Mutating a minibinder against TsaE

The target is the tRNA threonylcarbamoyladenosine biosynthesis protein TsaE from Phaeovibrio sulfidiphilus.

Target sequence: MLPETTPPPRPRLLLPDQDATERLGAVLARHSRPGDVFALWGDLGAGKSTLARAFVRALTGPDEDVPSPTYTLVQTYEPHDPERALIWHFDFYRLEDPDEAPALDIDDAFSLGVSLLEWPGQLGPHLPSRRLDIVLDLSPDGADNPGLRTATLEPHGASWASRLPVLLTAFEDT

Starting binder sequence: MEPFLEELERLDGKLTEVKINFDDITITIRELPNGKVVVTLSARRNGRHREVKMLMAFDEIDEEVILEELERAFRR

The predicted pose of the binder on its target:
Amino acid sequence: MLPETTPPPRPRLLLPDQDATERLGAVLARHSRPGDVFALWGDLGAGKSTLARAFVRALTGPDEDVPSPTYTLVQTYEPHDPERALIWHFDFYRLEDPDEAPALDIDDAFSLGVSLLEWPGQLGPHLPSRRLDIVLDLSPDGADNPGLRTATLEPHGASWASRLPVLLTAFEDT
Amino acid sequence: MEPFLEELERLDGKLTEVKINFDDITITIRELPNGKVVVTLSARRNGRHREVKMLMAFDEIDEEVILEELERAFRR
């Protein structure tokens, strides 16, 4: 029997309430580095905007208004620490053609900033190959906890795979 | 906002890029090859720069939508 080389683990975190989702967002923000892309997957109501808002507030302040846009696809935020990269919050729900995305400055965001992508599938071929996917689901295992969410962390690229244990430990310590 | 809408009407036919300044708020409108526009609202908030980008068809540009985004993003 040969052990097979496997892809990095895809840990699944239990998020029993909105506070847990917010704590995850804050952990991700504090460990973020320039060029990081966080792709937020999940249906409406899975917690994407809650996580994104907590991420932004962790770096800009608790009162930062992080609205859910109707027409807005991009919002930028300067962290209070001037050494940190600009935060780019994208919501691609209304993006109809992936080739419109370059006009939204995604090249600058993905190279220089820290990017949060809601509805990342809309980017098609523009979705960066090096990213962390955060897959948010209503709990399929939580029949007795209808508000229970899960977050599956799927690293893309060796750098993300090596960083994942630090993120897990940090989340467990919150 | 009326000068902004009058500028759009005047440039109907070919609109590459327009920049409009209101004190510390800049509105940039750039037409894409497919006929949609990117509207960028840029300003300082609490001494920090903030930028918002919207994507819409030219005929979907709505003063009320832009004013709502200004109010949400750049309240004093």

All structures and effects on binding described here are the estimates of a predictive model, and none has been measured.

The first mutant combines K36S, E51L, V52Y and V65F, and it ranks lower than the starting design. K36, on the binder's third strand, forms salt bridges with target E96 and E100; serine keeps only a hydrogen bond to E100. On the fourth strand, L51 removes a negative charge near target D105, while Y52 lies on target T72 and Q75 as valine does. F65, in the second helix, still meets target Y71. The lost charge pairing may be responsible, or the larger rings may fit poorly. The starting design stays as the current lead.

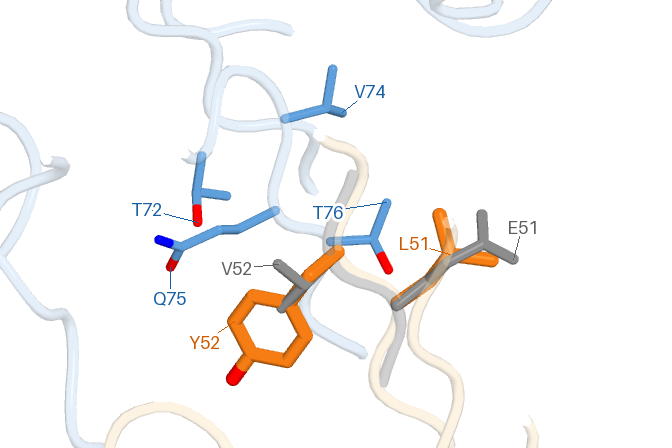
E51L and V52Y beside target T72, V74, Q75 and T76, with old side chains in gray, new ones in orange and target residues in blue. Here and below, any dashes link polar atoms that lie close in one sampled model; the text goes by what most predictions agree on, which may be fewer bonds.

R48K, H49N, E51V and L55I, all on the fourth strand, are together predicted to be beneficial. K48 trades packing on target E78 for a salt bridge with E64, and N49 settles against E78. V51 keeps the backbone hydrogen bonds to target T76 without placing a carboxylate near D105. I55 adds target L104 to its contacts with L73 and E100. Valine and isoleucine branch at the beta carbon and favor strands, which may help this segment pair with the target's own strand. No mutation can be credited alone, and all are carried forward in the new lead.

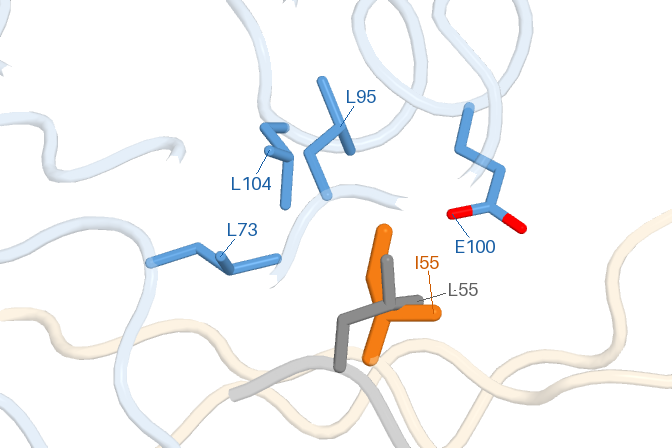
L55I among target L73, L95, E100 and L104.

A mutant with V38R, R44Y, K53Q and E69Q is predicted to be deleterious. The binder's K53 lays its aliphatic stem on target V74 and L104 and pairs its charge with D105. Glutamine retains the backbone bonds and the V74 contact but gives up the rest. Y44 loses a salt bridge with target E78, and Q69 stops packing on Y71. Although R38 reaches target D105 and the backbone of A103, this apparently fails to cover the losses.

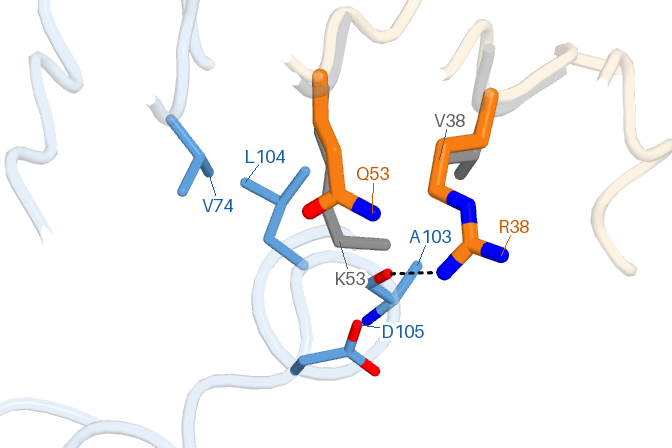
K53Q and V38R near target V74, A103, L104 and D105.

The pair G47N and A73N is predicted to be neutral, and the lead is unchanged. Binder position 47, in a loop, only grazes target E78 with either residue. Position 73, in the second helix, brushes target Q75 and, as asparagine, P67 too. Such marginal contacts presumably leave little to gain or lose.

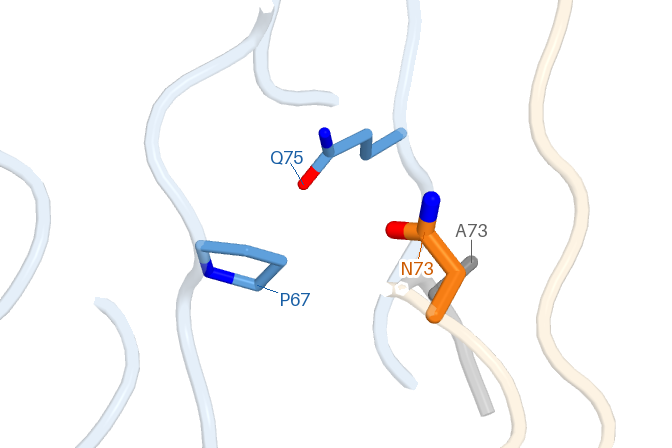
A73N next to target P67 and Q75.

With R30N and V51P, the binder ranks lower. N30, on the second strand, drops the hydrogen bond that arginine makes to the backbone of target A103. P51 loses its packing on target T76 and part of its hydrogen bonding there, and the binder's neighboring R50 lets go of Q75 and T76. Proline has no amide hydrogen to donate, so it probably disturbs the pairing of the strands.

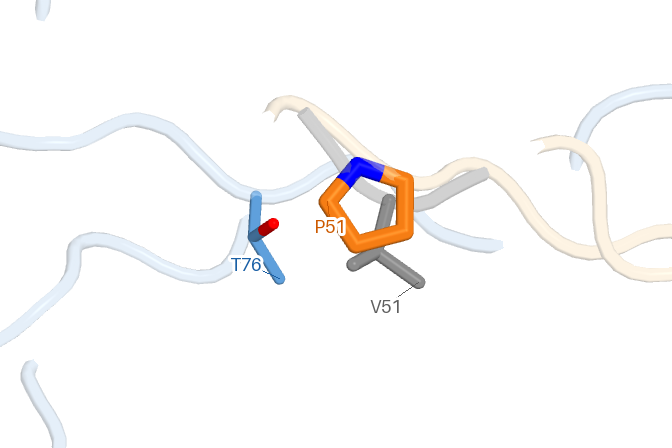
V51P opposite target T76.

V51T with E69K also ranks below the current lead. Threonine resembles valine in shape and preserves its contacts with target T76. The clearer change is in the second helix, where the binder's E69 hydrogen-bonds to target T70 and T72, whereas lysine merely rests on Y71 and T72. The binder's K53 also loses its backbone bond to target L73. A carboxylate is a good acceptor for threonine hydroxyls and lysine is not, which may explain the result.

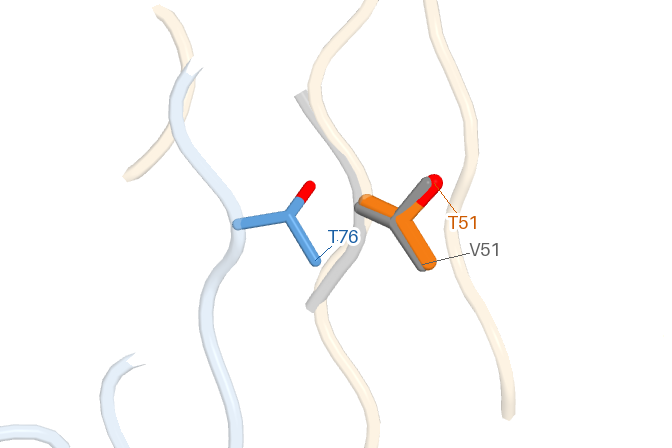
V51T opposite target T76.

No appreciable change is predicted for N34Q with N49V, and neither is kept. Q34, in a binder loop, gives up the hydrogen bond to target E100, while V49 replaces packing on target E78 with a hydrogen bond from its backbone. The binder's R30 also releases target A103, so these peripheral bonds appear dispensable.

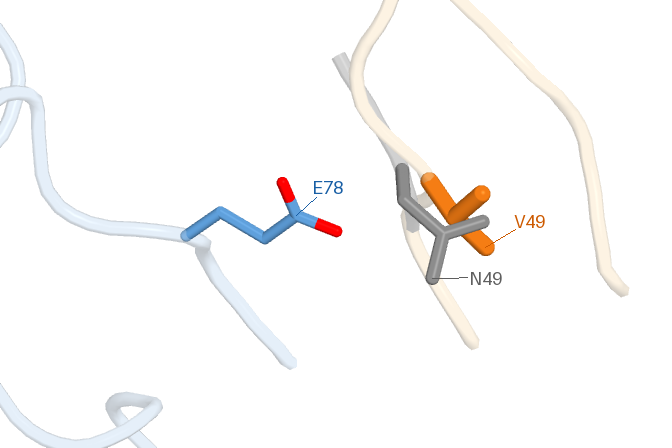
N49V beside target E78.

The mutant R30K, L32F, V52Y and K53H ranks far lower. The model cannot place it reliably on the target, so its contacts cannot be read. In the lead, binder positions 30 and 32 face target A103, V52 lies on T72 and Q75, and K53 reaches D105. Histidine is shorter than lysine and mostly uncharged, and tyrosine at 52 has already appeared in a lower-ranking mutant, but either explanation is conjecture.

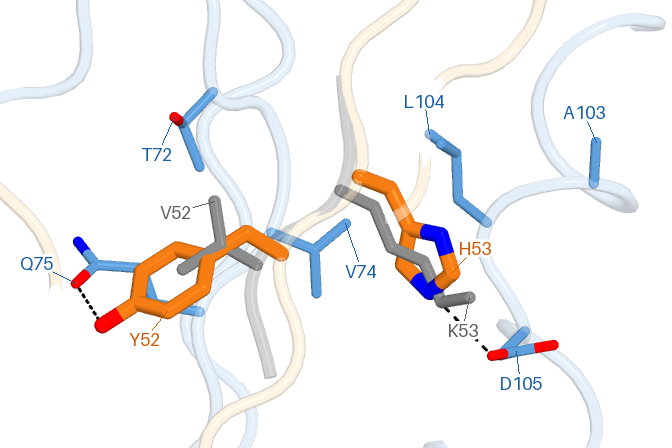
K53H and V52Y with target T72, V74, Q75, A103, L104 and D105.

Combining K36N, R50H, K53A and E69Q is predicted to be deleterious. N36 reduces the salt bridges with target E96 and E100 to a hydrogen bond with E100. The binder's R50 normally pairs with target E64 and stretches across Q75 and Y77, but histidine makes no lasting contact. A53 retains only a backbone bond to target V74, and Q69 disengages from T70, Y71 and T72. Stripping long cationic side chains from an acidic surface is a plausible cause, though the mutations cannot be separated.

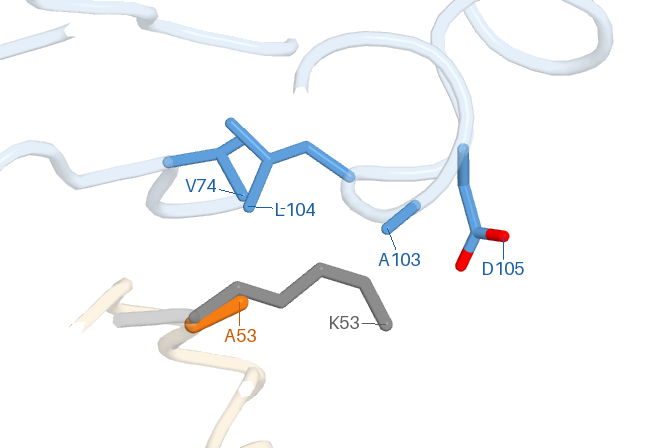
K53A facing target V74, A103, L104 and D105.

N34T, S42A, A57P and R72K leave the ranking about where it is and are not retained. T34 preserves the hydrogen bond to target E100, and binder positions 42 and 57 make no stable contact before or after. In the second helix, R72 packs on target P67, whereas lysine only skims that loop. The looser contact seems to be tolerated.

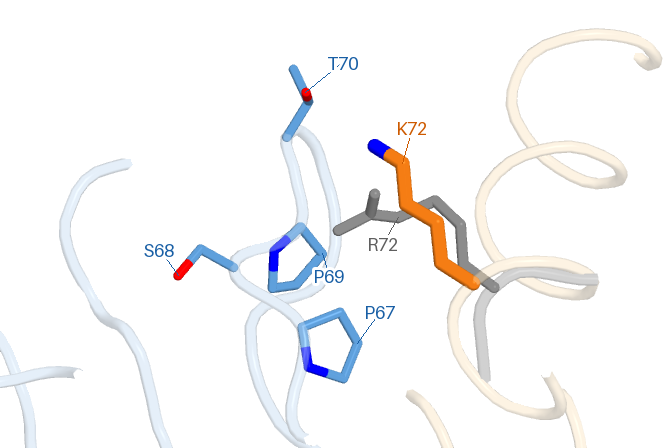
R72K along target P67, S68, P69 and T70.

Neutral is also the prediction for L32K, R44G, V52I and R72I, so the lead stands. K32 rests on target A103, I52 covers the same T72 and Q75 as valine, and I72 packs on target P67 and P69, nonpolar rings that suit an aliphatic side chain. G44 forfeits the salt bridge with target E78. Either that bridge matters little or the added packing offsets it.

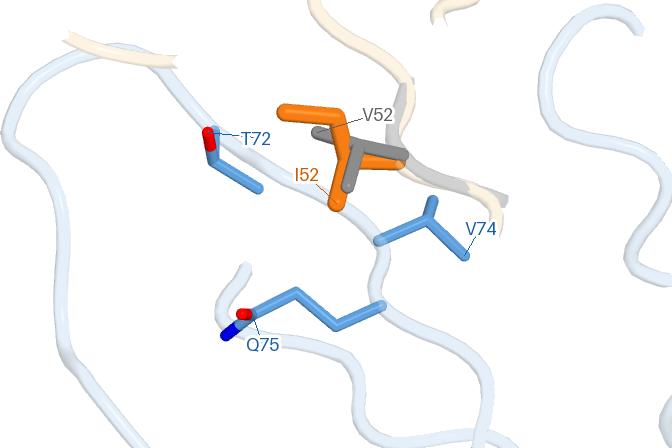
V52I against target T72, V74 and Q75.

A mutant carrying V38D and R44V, both on the third strand, ranks lower. V44 loses the bridge to target E78, but the preceding mutant does so without a net penalty. D38 has the same faint contact with target A103 as valine, and the binder's R30 loses its bond there. The contacts explain little, although aspartate is a poor strand former and may be repelled by this acidic part of the target.

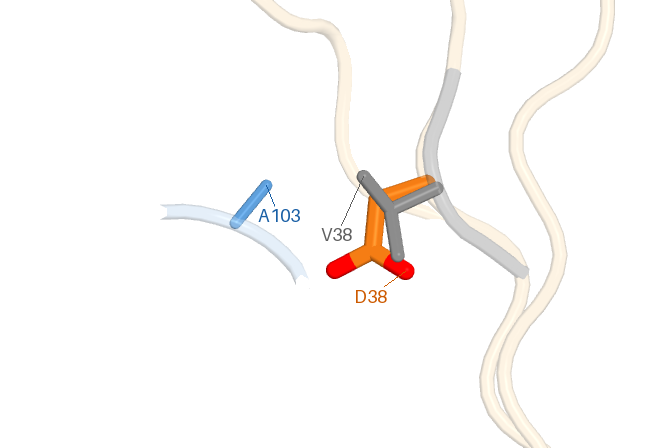
V38D near target A103.

The pair V52A and L70I is predicted to be beneficial and becomes the current lead. Alanine withdraws from packing on target T72 and Q75 to a light touch, and binder position 70 has no steady contact with either side chain. Nearby, the binder's N49 gains hydrogen bonds to target E78, while K48 moves from E64 to E78. A small residue at 52 may let the strands settle together, which would fit the poor showing of tyrosine and the lack of gain with isoleucine. An effect of I70 within the binder is also possible.

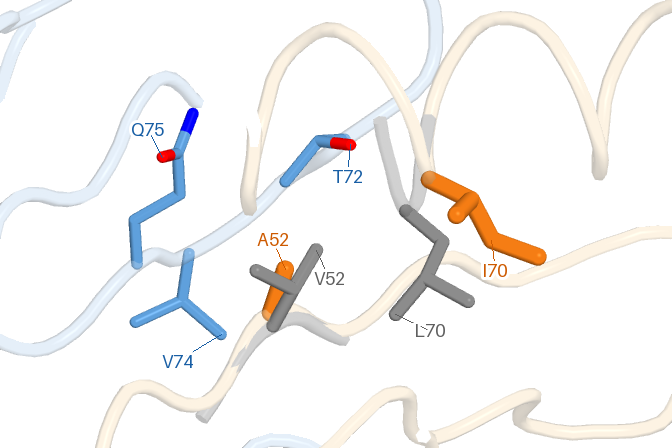
V52A and L70I, shown with target T72, V74 and Q75.

Adding N34S, A43G and V65I gives a mutant that ranks higher and takes over as the lead. S34 gives up the hydrogen bond to target E100, and G43, like alanine, makes no steady contact. I65 packs on target Y71 as valine does, and its extra carbon may fit the ring better. The binder's K53 gains a hydrogen bond to the backbone of target A103. These modest changes do not reveal which mutation helps.

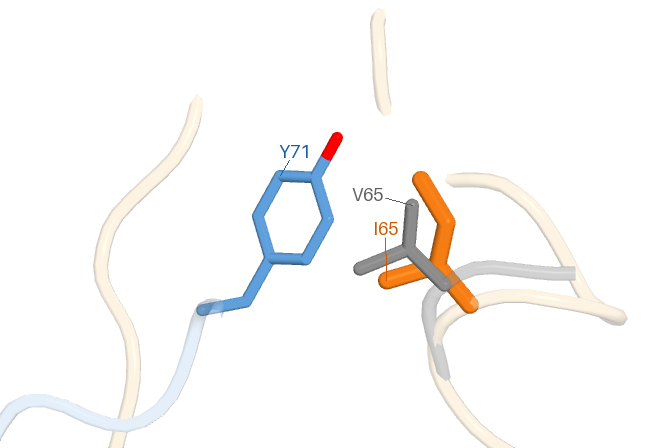
V65I against target Y71.

R50H, V51P, M54I and E69D are together predicted to be strongly deleterious. The binder shifts on the target. H50 leaves target E64, Q75 and Y77 for E78 and L86, and P51 loses the backbone bonds to T76, which now pairs with the binder's K53. I54 moves from target Y71 to T72 and Q75, while the shorter D69 holds only T72. The strand appears to slip out of register, plausibly because proline interrupts the pairing just where the arginine anchor is removed.

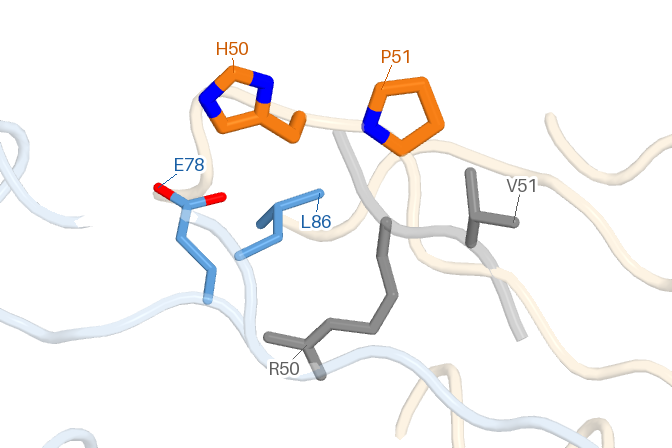
R50H and V51P near target E78 and L86, with the old binder laid onto the new pose.

The mutant with R50F and A73V ranks below the lead. F50 still lies along target Q75, T76 and Y77, but it cannot form the salt bridge with E64 or the side-chain hydrogen bond to the T76 backbone. V73 gains packing on target P67 and the binder's R45 picks up E64, while its E69 loses the bond to target T72. As with histidine, a ring at position 50 seems an inadequate substitute for arginine's reach and charge.

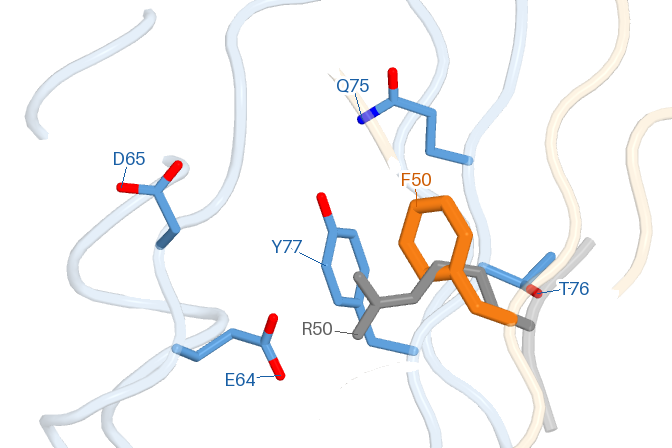
R50F among target E64, D65, Q75, T76 and Y77.

L32R, K36H and V51I are predicted to be neutral as a set and are not adopted. H36 abandons the salt bridges with target E96 and E100, but R32 forms its own with E100 and hydrogen-bonds to the backbone of D99. I51 maintains the backbone pairing with target T76. The positive charge may simply have moved to a neighboring strand, compensation that the lower-ranking S36 and N36 mutants lack.

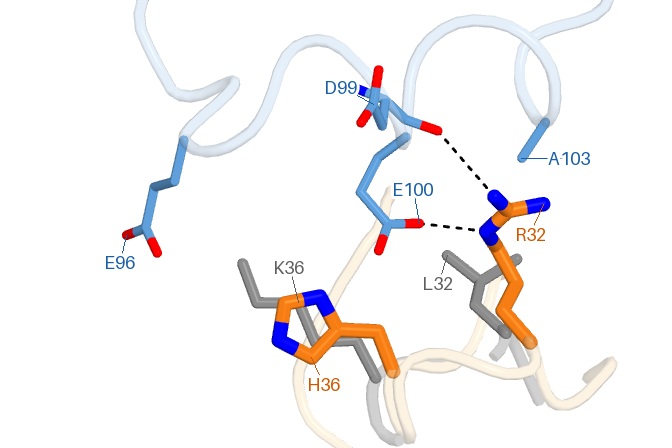
L32R and K36H facing target E96, D99, E100 and A103.

The best design overall carries N34S, A43G, R48K, H49N, E51V, V52A, L55I, V65I and L70I. It ranks far higher than the starting design, and its interface is predicted with confidence.

Final binder sequence: MEPFLEELERLDGKLTEVKINFDDITITIRELPSGKVVVTLSGRRNGKNRVAKMIMAFDEIDEEIILEEIERAFRR

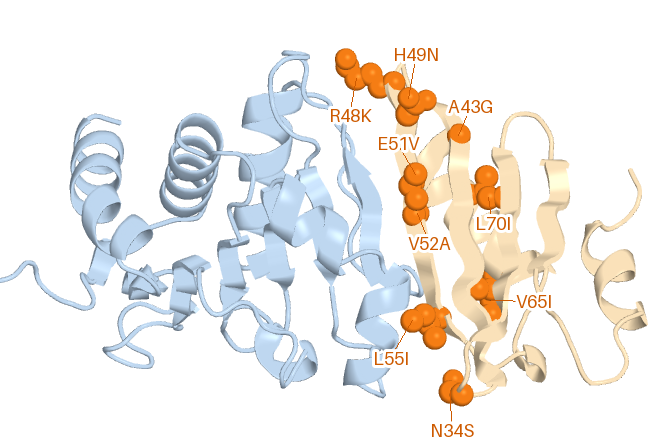
The final complex, with the target in pale blue, the binder in pale orange and the side chains that differ from the start as orange spheres.

The predictions favor a binder whose fourth strand pairs with target L73, V74 and T76 through the backbone of positions 51 and 53. Valine or isoleucine suits binder position 51, a small side chain appears to suit 52, and isoleucine at 55 fits against target L73 and L104. Around this strand, the acidic surface favors long cationic side chains: R50 for target E64, K53 for D105, and K36, or perhaps arginine at 32, for E100. The binder's N49 supplies hydrogen bonds to target E78. Target Y71 is covered by the binder's M54 and I65, with E69 bonding to the adjacent T70 and T72.

The predictions disfavor proline at binder position 51, tyrosine at 52, a charge at 38, and replacement of R50, K53 or E69, although each of these is seen only alongside other mutations. Binder positions 34, 47 and 72 appear more permissive.